The target is the curlin subunit CsgB from Photobacterium.

Target sequence: MKCLNNTRITLLVLSAFNINGIHAGELANNELNHVYGTDSNISSIEAYNAIDSTAMIIQKSPGNWGGNSSKIKISGIGNYASSFQEGHYNQAYIEQDGDGNYAAIKQYGIGNDGSIEQYGNRNIAVLSQNGIGHSDSITQHGDENIAVVVNKPHVLYSGFDIQQSGNETIMILNGMSRNISIY

Starting binder sequence: MILRVRNPKTGKSLPPFFSIENFDKEIEMLLELLDEDGNVLYSKKKRMSIKEFLENIEDIVEEVLEEYEEA

Predicted structure:
């Protein structure tokens, strides 16, 4: 098989002062022709009563095969959500309902599944998956929660399910050179 | 091992040190590597935003660990 240097890049940015009931999406190819194992990235941003909020999806599928899927759903004031996917068959989901929340998903590799759900105010969630087949989720209820989950590429398994209920900090760095806790 | 992150001017550490209101603002951070008894094994100052720290945390932590082991 000949390696092609073409990379499909999808950039979908939604940033506005007053946004109500807006749905935005962009596909690298005709979505109607997709089959499982498709070559196209799929993205969707849904904003409902969103004010001063930013949602960004960046998707790269090197060799134009095995597209990634990303969805961001934002409601409330001053929220920031971004997903970055480089690779194939990665799935990302971010949902924010409340004010001043920050969410970032970064996926590198194949078949990673990540989700962040924030219900409340001033929550921070960062999920980084590098490798094959990581499946992690962060759910934050309440306010001022911090969650960071990082999976390095040599880790053969991850299935973290982080559930927070307010003023909680959880940082998981899986696969570091040493066992380390962060305060 | 423990990595403690403090604001060197106020002495505050995580989580009261982190604020979404200053999320993008460059601040000075004191990164301290502690043993289980609380003794400081290595320390380093870095200037970056909270956003930059959280989004690059694995590389930052590995850098600190590598520097400690070379010292």
């Amino acid at each position: 098989m000949k390696c092609l240097n073409n990379t499909r890049i999808t950039l979908l940015v939604l940033s506005a002062f007053n946004i109500n009931g807006i749905h935005a999406g962009e596909l690298a190819n005709n979505e109607l022709n997709h089959v499982y194992g498709t070559d196209s990235n799929i993205s969707s941003i849904e904003a409902y009563n969103a004010i001063d909020s930013t949602a960004m999806i960046i998707q790269k599928s090197p060799g134009n095969w095995g597209g990634n899927s990303s969805k961001i759903k934002i409601s409330g004031i001053g929220n920031y959500a971004s997903s970055f996917q480089e690779g194939h068959y990665n799935q990302a989901y971010i949902e924010q309902d409340g004010d001043g929340n920050y969410a970032a998903i970064k996926q590198y590799g194949i078949g990673n599944d990540g989700s962040i759900e924030q219900y409340g105010n001033r929550n921070i969630a960062v999920l980084s998956q590098n490798g094959i087949g990581h499946s992690d989720s962060i759910t934050q209820h309440g306010d001022e929660n911090i969650a960071v989950v990082v999976n390095k590429p040599h880790v053969l398994y991850s299935g973290f399910d982080i559930q927070q209920s307010g003023n909680e900090t959880i940082m998981i760095l899986n696969g570091m050179s040493r066992n380390i806790s962060i305060y | 091992m423990i990595l403690r992150v403090r604001n060197p001017k106020t002495g505050k550490s995580l989580p009261p040190f982190f604020s979404i209101e200053n999320f993008d603002k460059e601040i000075e951070m004191l990164l301290e590597l502690l043993d289980e008894d609380g003794n400081v094994l290595y320390s380093k100052k870095k200037r970056m935003s909270i956003k930059e720290f959280l989004e690059n945390i694995e590389d930052i932590v590995e850098e600190v660990l590598e520097e400690y082991e070379e010292a």

All structures and binding effects described here come from computation, not from experiment.

## Candidate 1

In the starting binder, our first template, we change phenylalanine 23 to leucine, lysine 51 to glutamate and leucine 54 to glutamate. Predicted affinity falls sharply, and no reliable complex emerges. In the template, Phe23 and Lys51 rest against the target's Tyr102, while Leu54 grazes its Ile124, Val126, Val148 and Met171. A charge facing that hydrophobic patch is probably costly, though simultaneous substitutions cannot be judged separately.

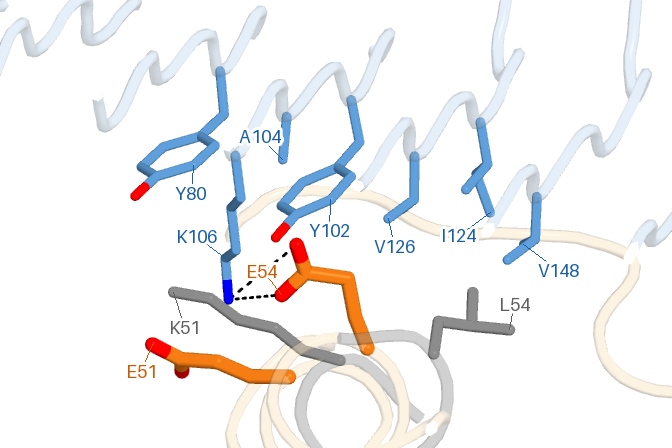
Leucine 54 and lysine 51 to glutamate near target Tyr102, Ile124, Val126 and Val148, with old side chains gray, new ones orange and target residues blue. Dashes in these pictures mark polar contacts in a single prediction; the text goes by what most predictions agree on, which may be fewer bonds.

## Candidate 2

Changing proline 15 to leucine, glutamate 58 to isoleucine and leucine 65 to phenylalanine reduces predicted binding. Each new side chain finds additional target partners: Leu15 reaches Tyr183, Ile58 adds Lys152 and Leu173, and Phe65 adds Ile180. However, the binder's Ile20 leaves target Arg122 and Ile124, and its Lys51 leaves Tyr102. Losses elsewhere may outweigh local gains.

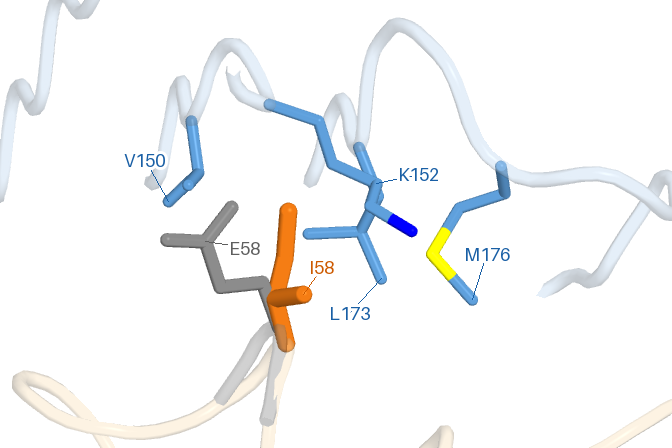
Glutamate 58 to isoleucine, with target Val150, Lys152, Leu173 and Met176.

## Candidate 3

With methionine 1 to tryptophan, leucine 14 to phenylalanine and phenylalanine 23 to asparagine, the candidate scores far below the template. It cannot be placed reliably, so only the old contacts offer clues. Met1 lay against target Arg178, Leu14 against Tyr183, and Phe23 against Tyr102 and Ile124. A small, polar asparagine is probably a poor replacement for that ring.

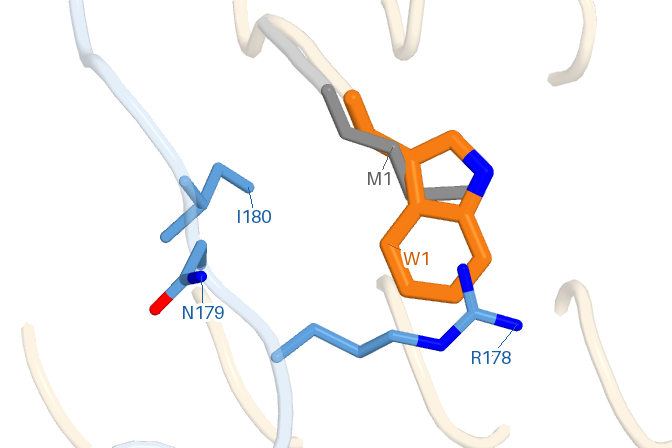
Methionine 1 to tryptophan, overlaid on the template's pose beside target Arg178, Asn179 and Ile180.

## Candidate 4

Leucine 54 to tyrosine, valine 61 to leucine and glutamate 62 to arginine bring a large predicted loss, with no dependable pose. Glu62 had formed a salt bridge with target Lys152 and hydrogen bonds with Ser177, and arginine reverses its charge. The other substitutions may crowd hydrophobic sites, including Val61's seat on target Leu173, Met176 and Ile180.

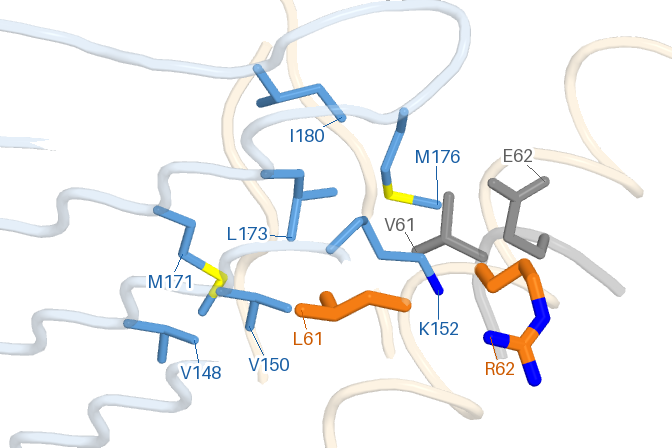
Valine 61 to leucine and glutamate 62 to arginine, near target Lys152, Leu173, Met176 and Ile180.

## Candidate 5

Leucine 3 to phenylalanine, lysine 51 to isoleucine and glutamate 58 to aspartate improve predicted binding. Phe3 retains contact with target Ile180 and Ile182 and backbone hydrogen bonds to Ser181 and Tyr183, while Ile51 stays against target Tyr102. Asp58 takes over from Glu62 in the salt bridge to target Lys152.

The binder's Leu54 now settles onto target Ile124 and Val148, and its Glu55 onto Val126, suggesting that shorter side chains let the helix fit more closely. This candidate becomes the template.

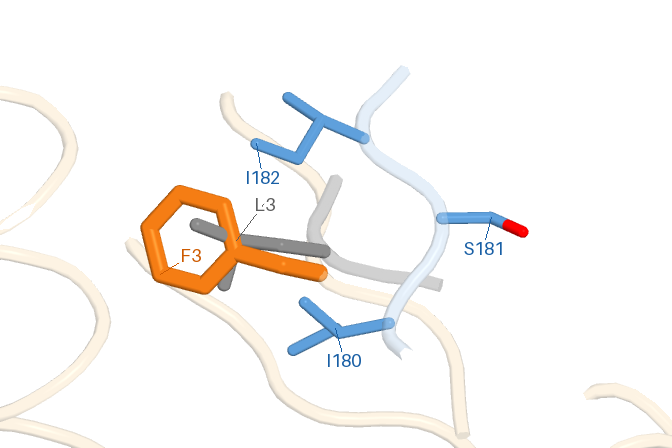
Leucine 3 to phenylalanine, with target Ile180, Ser181 and Ile182.

## Candidate 6

Next come leucine 14 to isoleucine, glutamate 21 to phenylalanine and isoleucine 51 to glutamate, and predicted affinity falls. Neither Ile14 nor Phe21 holds a lasting contact, and Glu51 still meets target Tyr102. Elsewhere, Val5 loses its backbone hydrogen bond to target Tyr183, and Leu54 loses target Val148. The contacts do not reveal which substitution is responsible.

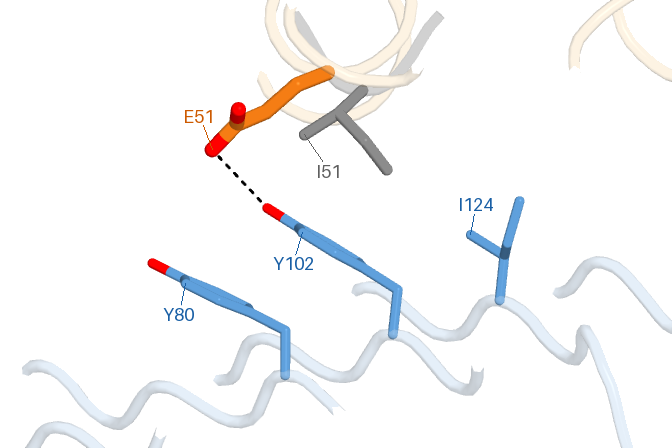
Isoleucine 51 to glutamate, with target Tyr80, Tyr102 and Ile124.

## Candidate 7

Serine 19 to tryptophan, isoleucine 51 to valine and glutamate 62 to histidine greatly reduce predicted binding. Trp19 finds no stable partner, and Val51 keeps target Tyr102. His62 only brushes target Met176 and lacks glutamate's hydrogen bonds to Ser177, a plausible source of the loss. The helix also gives up Asp59's salt bridge to target Lys152 and Leu65's contact with Arg178, although the binder's Phe17 gains target Glu144.

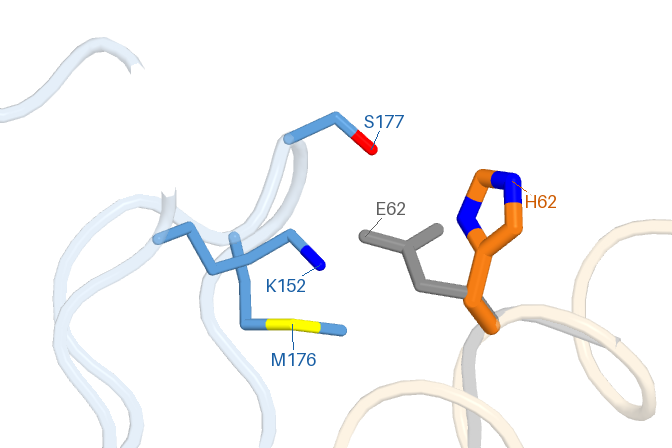
Glutamate 62 to histidine, with target Lys152, Met176 and Ser177.

## Candidate 8

Combining valine 5 to glutamate, leucine 54 to glutamate and glutamate 62 to tyrosine gives a large predicted loss and no credible complex. In the template, Val5 bonds through its backbone to target Tyr183, Leu54 covers Ile124 and Val148, and Glu62 bonds to Ser177. Two suspected liabilities recur: a charge on the hydrophobic patch and removal of the carboxylate at 62.

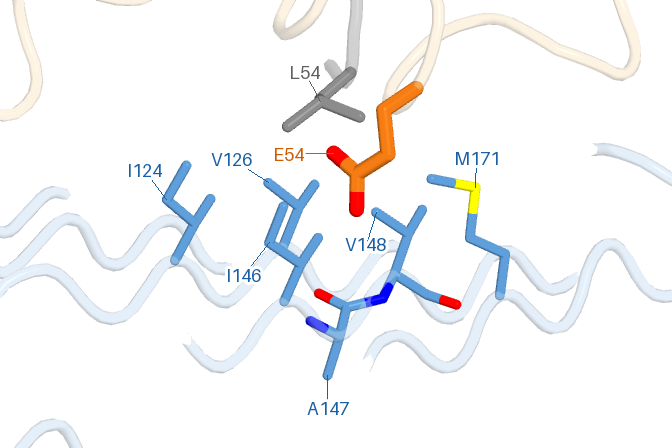
Leucine 54 to glutamate, overlaid on the template's pose near target Ile124, Val126, Val148 and Met171.

## Candidate 9

Carrying lysine 12 to glycine, aspartate 58 to glutamate and aspartate 59 to glutamate, this candidate scores below the template. Position 12 has no persistent contact in either form. Both aspartates had formed salt bridges with target Lys152, and neither replacement does, so length seems to matter as well as charge. Glu62 regains that lysine and Phe18 reaches target Arg122 and Ile124, apparently without compensating.

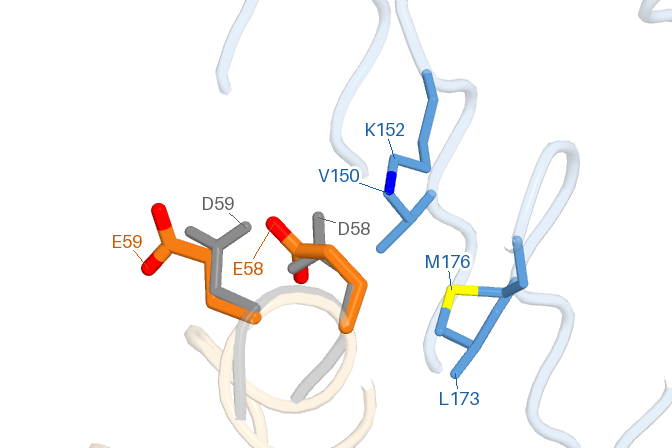
Aspartates 58 and 59 to glutamate, near target Val150, Lys152 and Met176.

## Candidate 10

After changing phenylalanine 18 to leucine, serine 19 to asparagine and isoleucine 51 to tyrosine, predicted affinity falls. Leu18 gains target Ile124 while the binder's Phe23 loses it, so one contact may simply displace another. Asn19 remains unengaged, and Tyr51 keeps target Tyr102. As in candidate 6, Val5 loses its bond to target Tyr183 and Leu54 its contact with Val148.

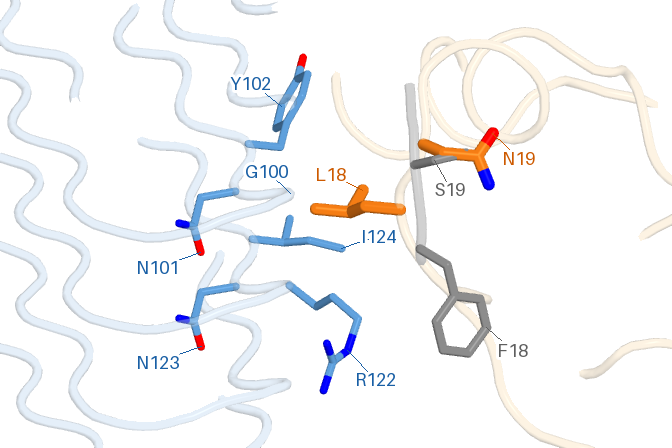
Phenylalanine 18 to leucine and serine 19 to asparagine near target Tyr102, Arg122 and Ile124, with the template overlaid on the new pose.

## Candidate 11

Now we change isoleucine 2 to tyrosine, isoleucine 20 to glycine and leucine 54 to valine, and predicted affinity rises sharply. Val54 keeps target Ile124 and Val148 and adds Val126, suggesting that a compact, branched side chain fits this patch. Position 2 shifts from target Tyr183 to Ser181, while Gly20, like the isoleucine, only skims the surface.

Elsewhere, Met1 gains target Ile180, Leu14 gains Thr169 and Phe18 gains Ile146; glycine may help the binder's loop adjust. The predicted gain comes despite losing Val5's bond to target Tyr183, Glu55's contact with Val126 and Asp59's salt bridge to Lys152. No substitution can take sole credit, and all three enter the new template.

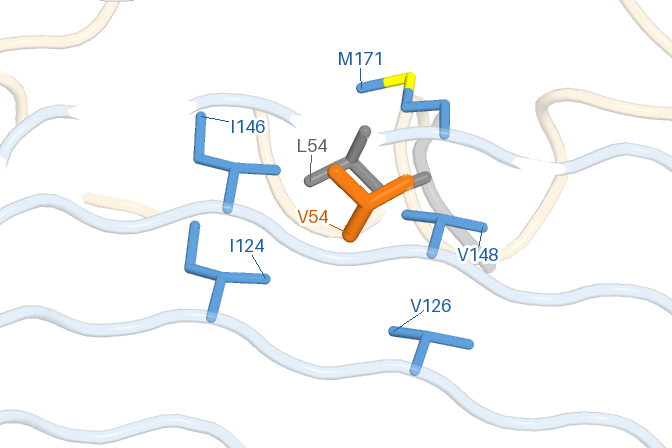
Leucine 54 to valine, with target Ile124, Val126 and Val148.

## Candidate 12

Phenylalanine 3 to glycine, valine 54 to tryptophan and glutamate 55 to leucine produce a large predicted loss and leave the pose uncertain. Glycine removes the ring that covered target Ile180 and Ile182, and tryptophan is probably too bulky for valine's site. Leucine can supply neither Glu55's hydrogen bond to target Tyr102 nor its salt bridge to Lys106.

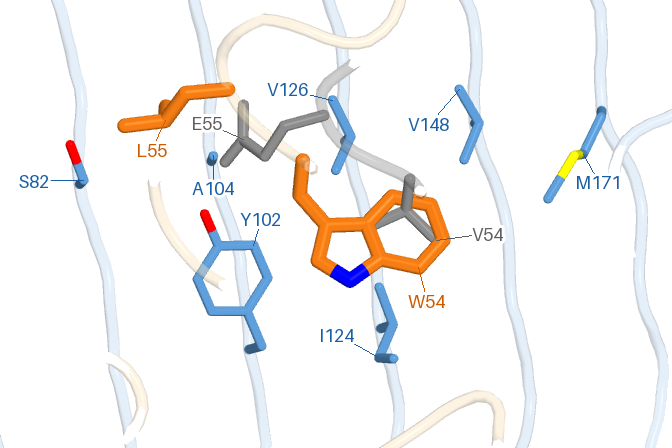
Valine 54 to tryptophan and glutamate 55 to leucine, near target Tyr102, Ile124, Val126 and Val148.

## Candidate 13

With arginine 4 to tryptophan, valine 54 to proline and leucine 65 to phenylalanine, predicted binding is greatly reduced. The binder sits differently: Pro54 meets target Val126, Ser128 and Val150, leaving Ile124 and Val148. Trp4 loses arginine's contact with target Tyr183, and Phe65 keeps Arg178 but loses Ile180. Proline lacks a backbone amide hydrogen and may distort the helix.

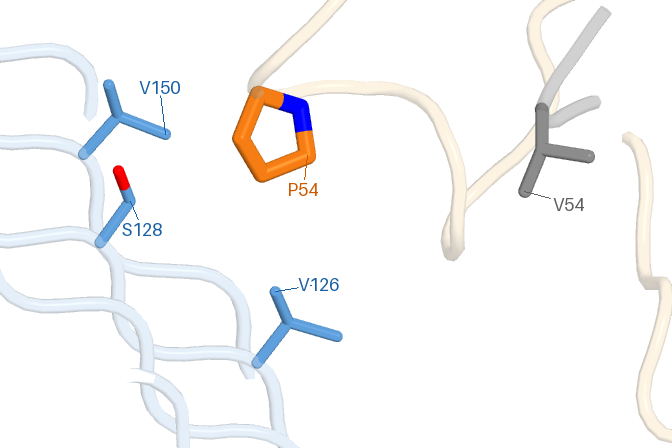
Valine 54 to proline near target Val126, Ser128 and Val150, with the template overlaid on the new pose.

## Candidate 14

Proline 15 to valine, isoleucine 51 to alanine and aspartate 58 to glutamate together score below the template. Val15 gives up proline's contacts with target Asn167 and Glu168, while Ala51 still reaches Tyr102. Glu58 keeps target Val150 but loses Met176 and the Lys152 salt bridge, again suggesting that aspartate fits better. In the binder's loop, Gly20 and Glu21 gain backbone hydrogen bonds to the target as Leu14 and Phe18 lose contacts.

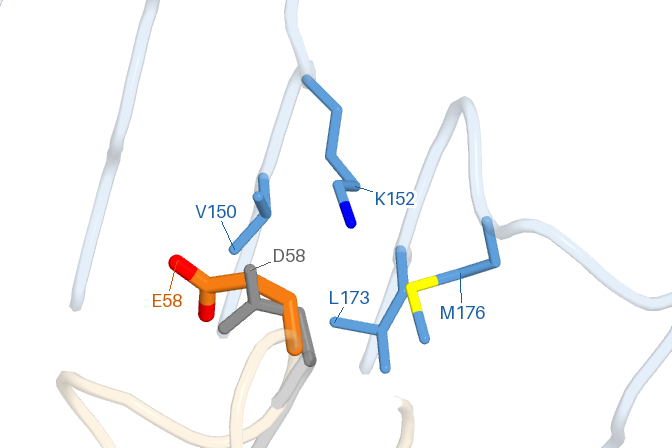
Aspartate 58 to glutamate, with target Val150, Lys152, Leu173 and Met176.

## Candidate 15

Changing phenylalanine 3, glutamate 55 and isoleucine 57 each to tyrosine makes predicted affinity fall steeply, with no trustworthy pose. Tyr3 would bring a hydroxyl toward the target's nonpolar Ile180 and Ile182, and Tyr55 cannot form the salt bridge with Lys106. Tyr57 may be too large where isoleucine met target Leu173.

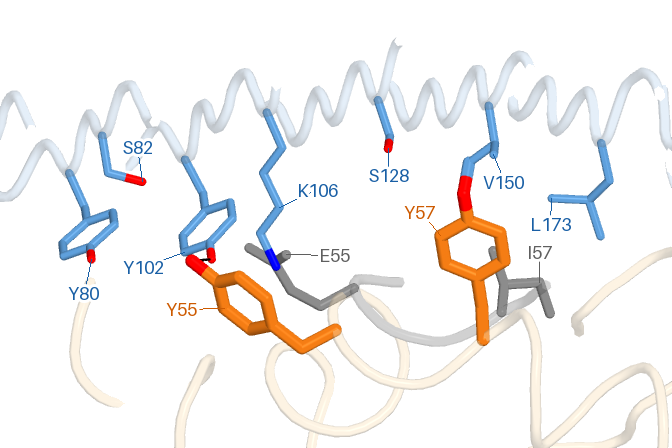
Glutamate 55 and isoleucine 57 to tyrosine, near target Tyr102, Lys106 and Leu173.

## What the predictions favor

The best design is candidate 11, which scores far above the start and carries the substituted residues Tyr2, Phe3, Gly20, Ile51, Val54 and Asp58.

Final binder sequence: MYFRVRNPKTGKSLPPFFSGENFDKEIEMLLELLDEDGNVLYSKKKRMSIIEFVENIDDIVEEVLEEYEEA

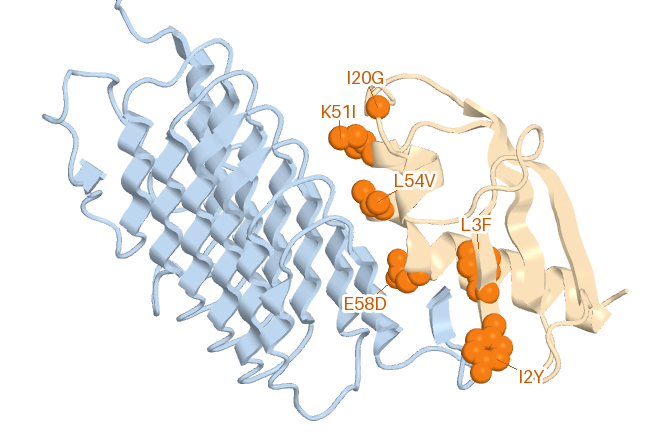
The final complex, with the target pale blue, the binder pale orange and side chains that differ from the start as orange spheres.

Because substitutions always came in groups, preferences at single positions are inferences. The predictions favor a binder strand that pairs with target Ser181 and Tyr183, with a nonpolar side chain such as Phe3 covering Ile180 and Ile182. In the binder's loop, they favor keeping Phe23 against target Tyr102 and Ile124.

Along the helix, they favor modestly sized hydrophobic residues: Ile51 on target Tyr102, Val54 on the Ile124, Val126 and Val148 patch, and Ile57, Val61 and Leu65 along Leu173, Met176 and Ile180. Acidic binder residues complete the interface, with Glu55 at target Tyr102 and Lys106, the short Asp58 at Lys152, Glu62 at Ser177 and Glu69 at Arg178.

The predictions disfavor designs with a charge, an aromatic ring or proline at binder position 54, glycine or tyrosine at 3, a longer acid at 58, or replacements for Phe23, Glu55 or Glu62.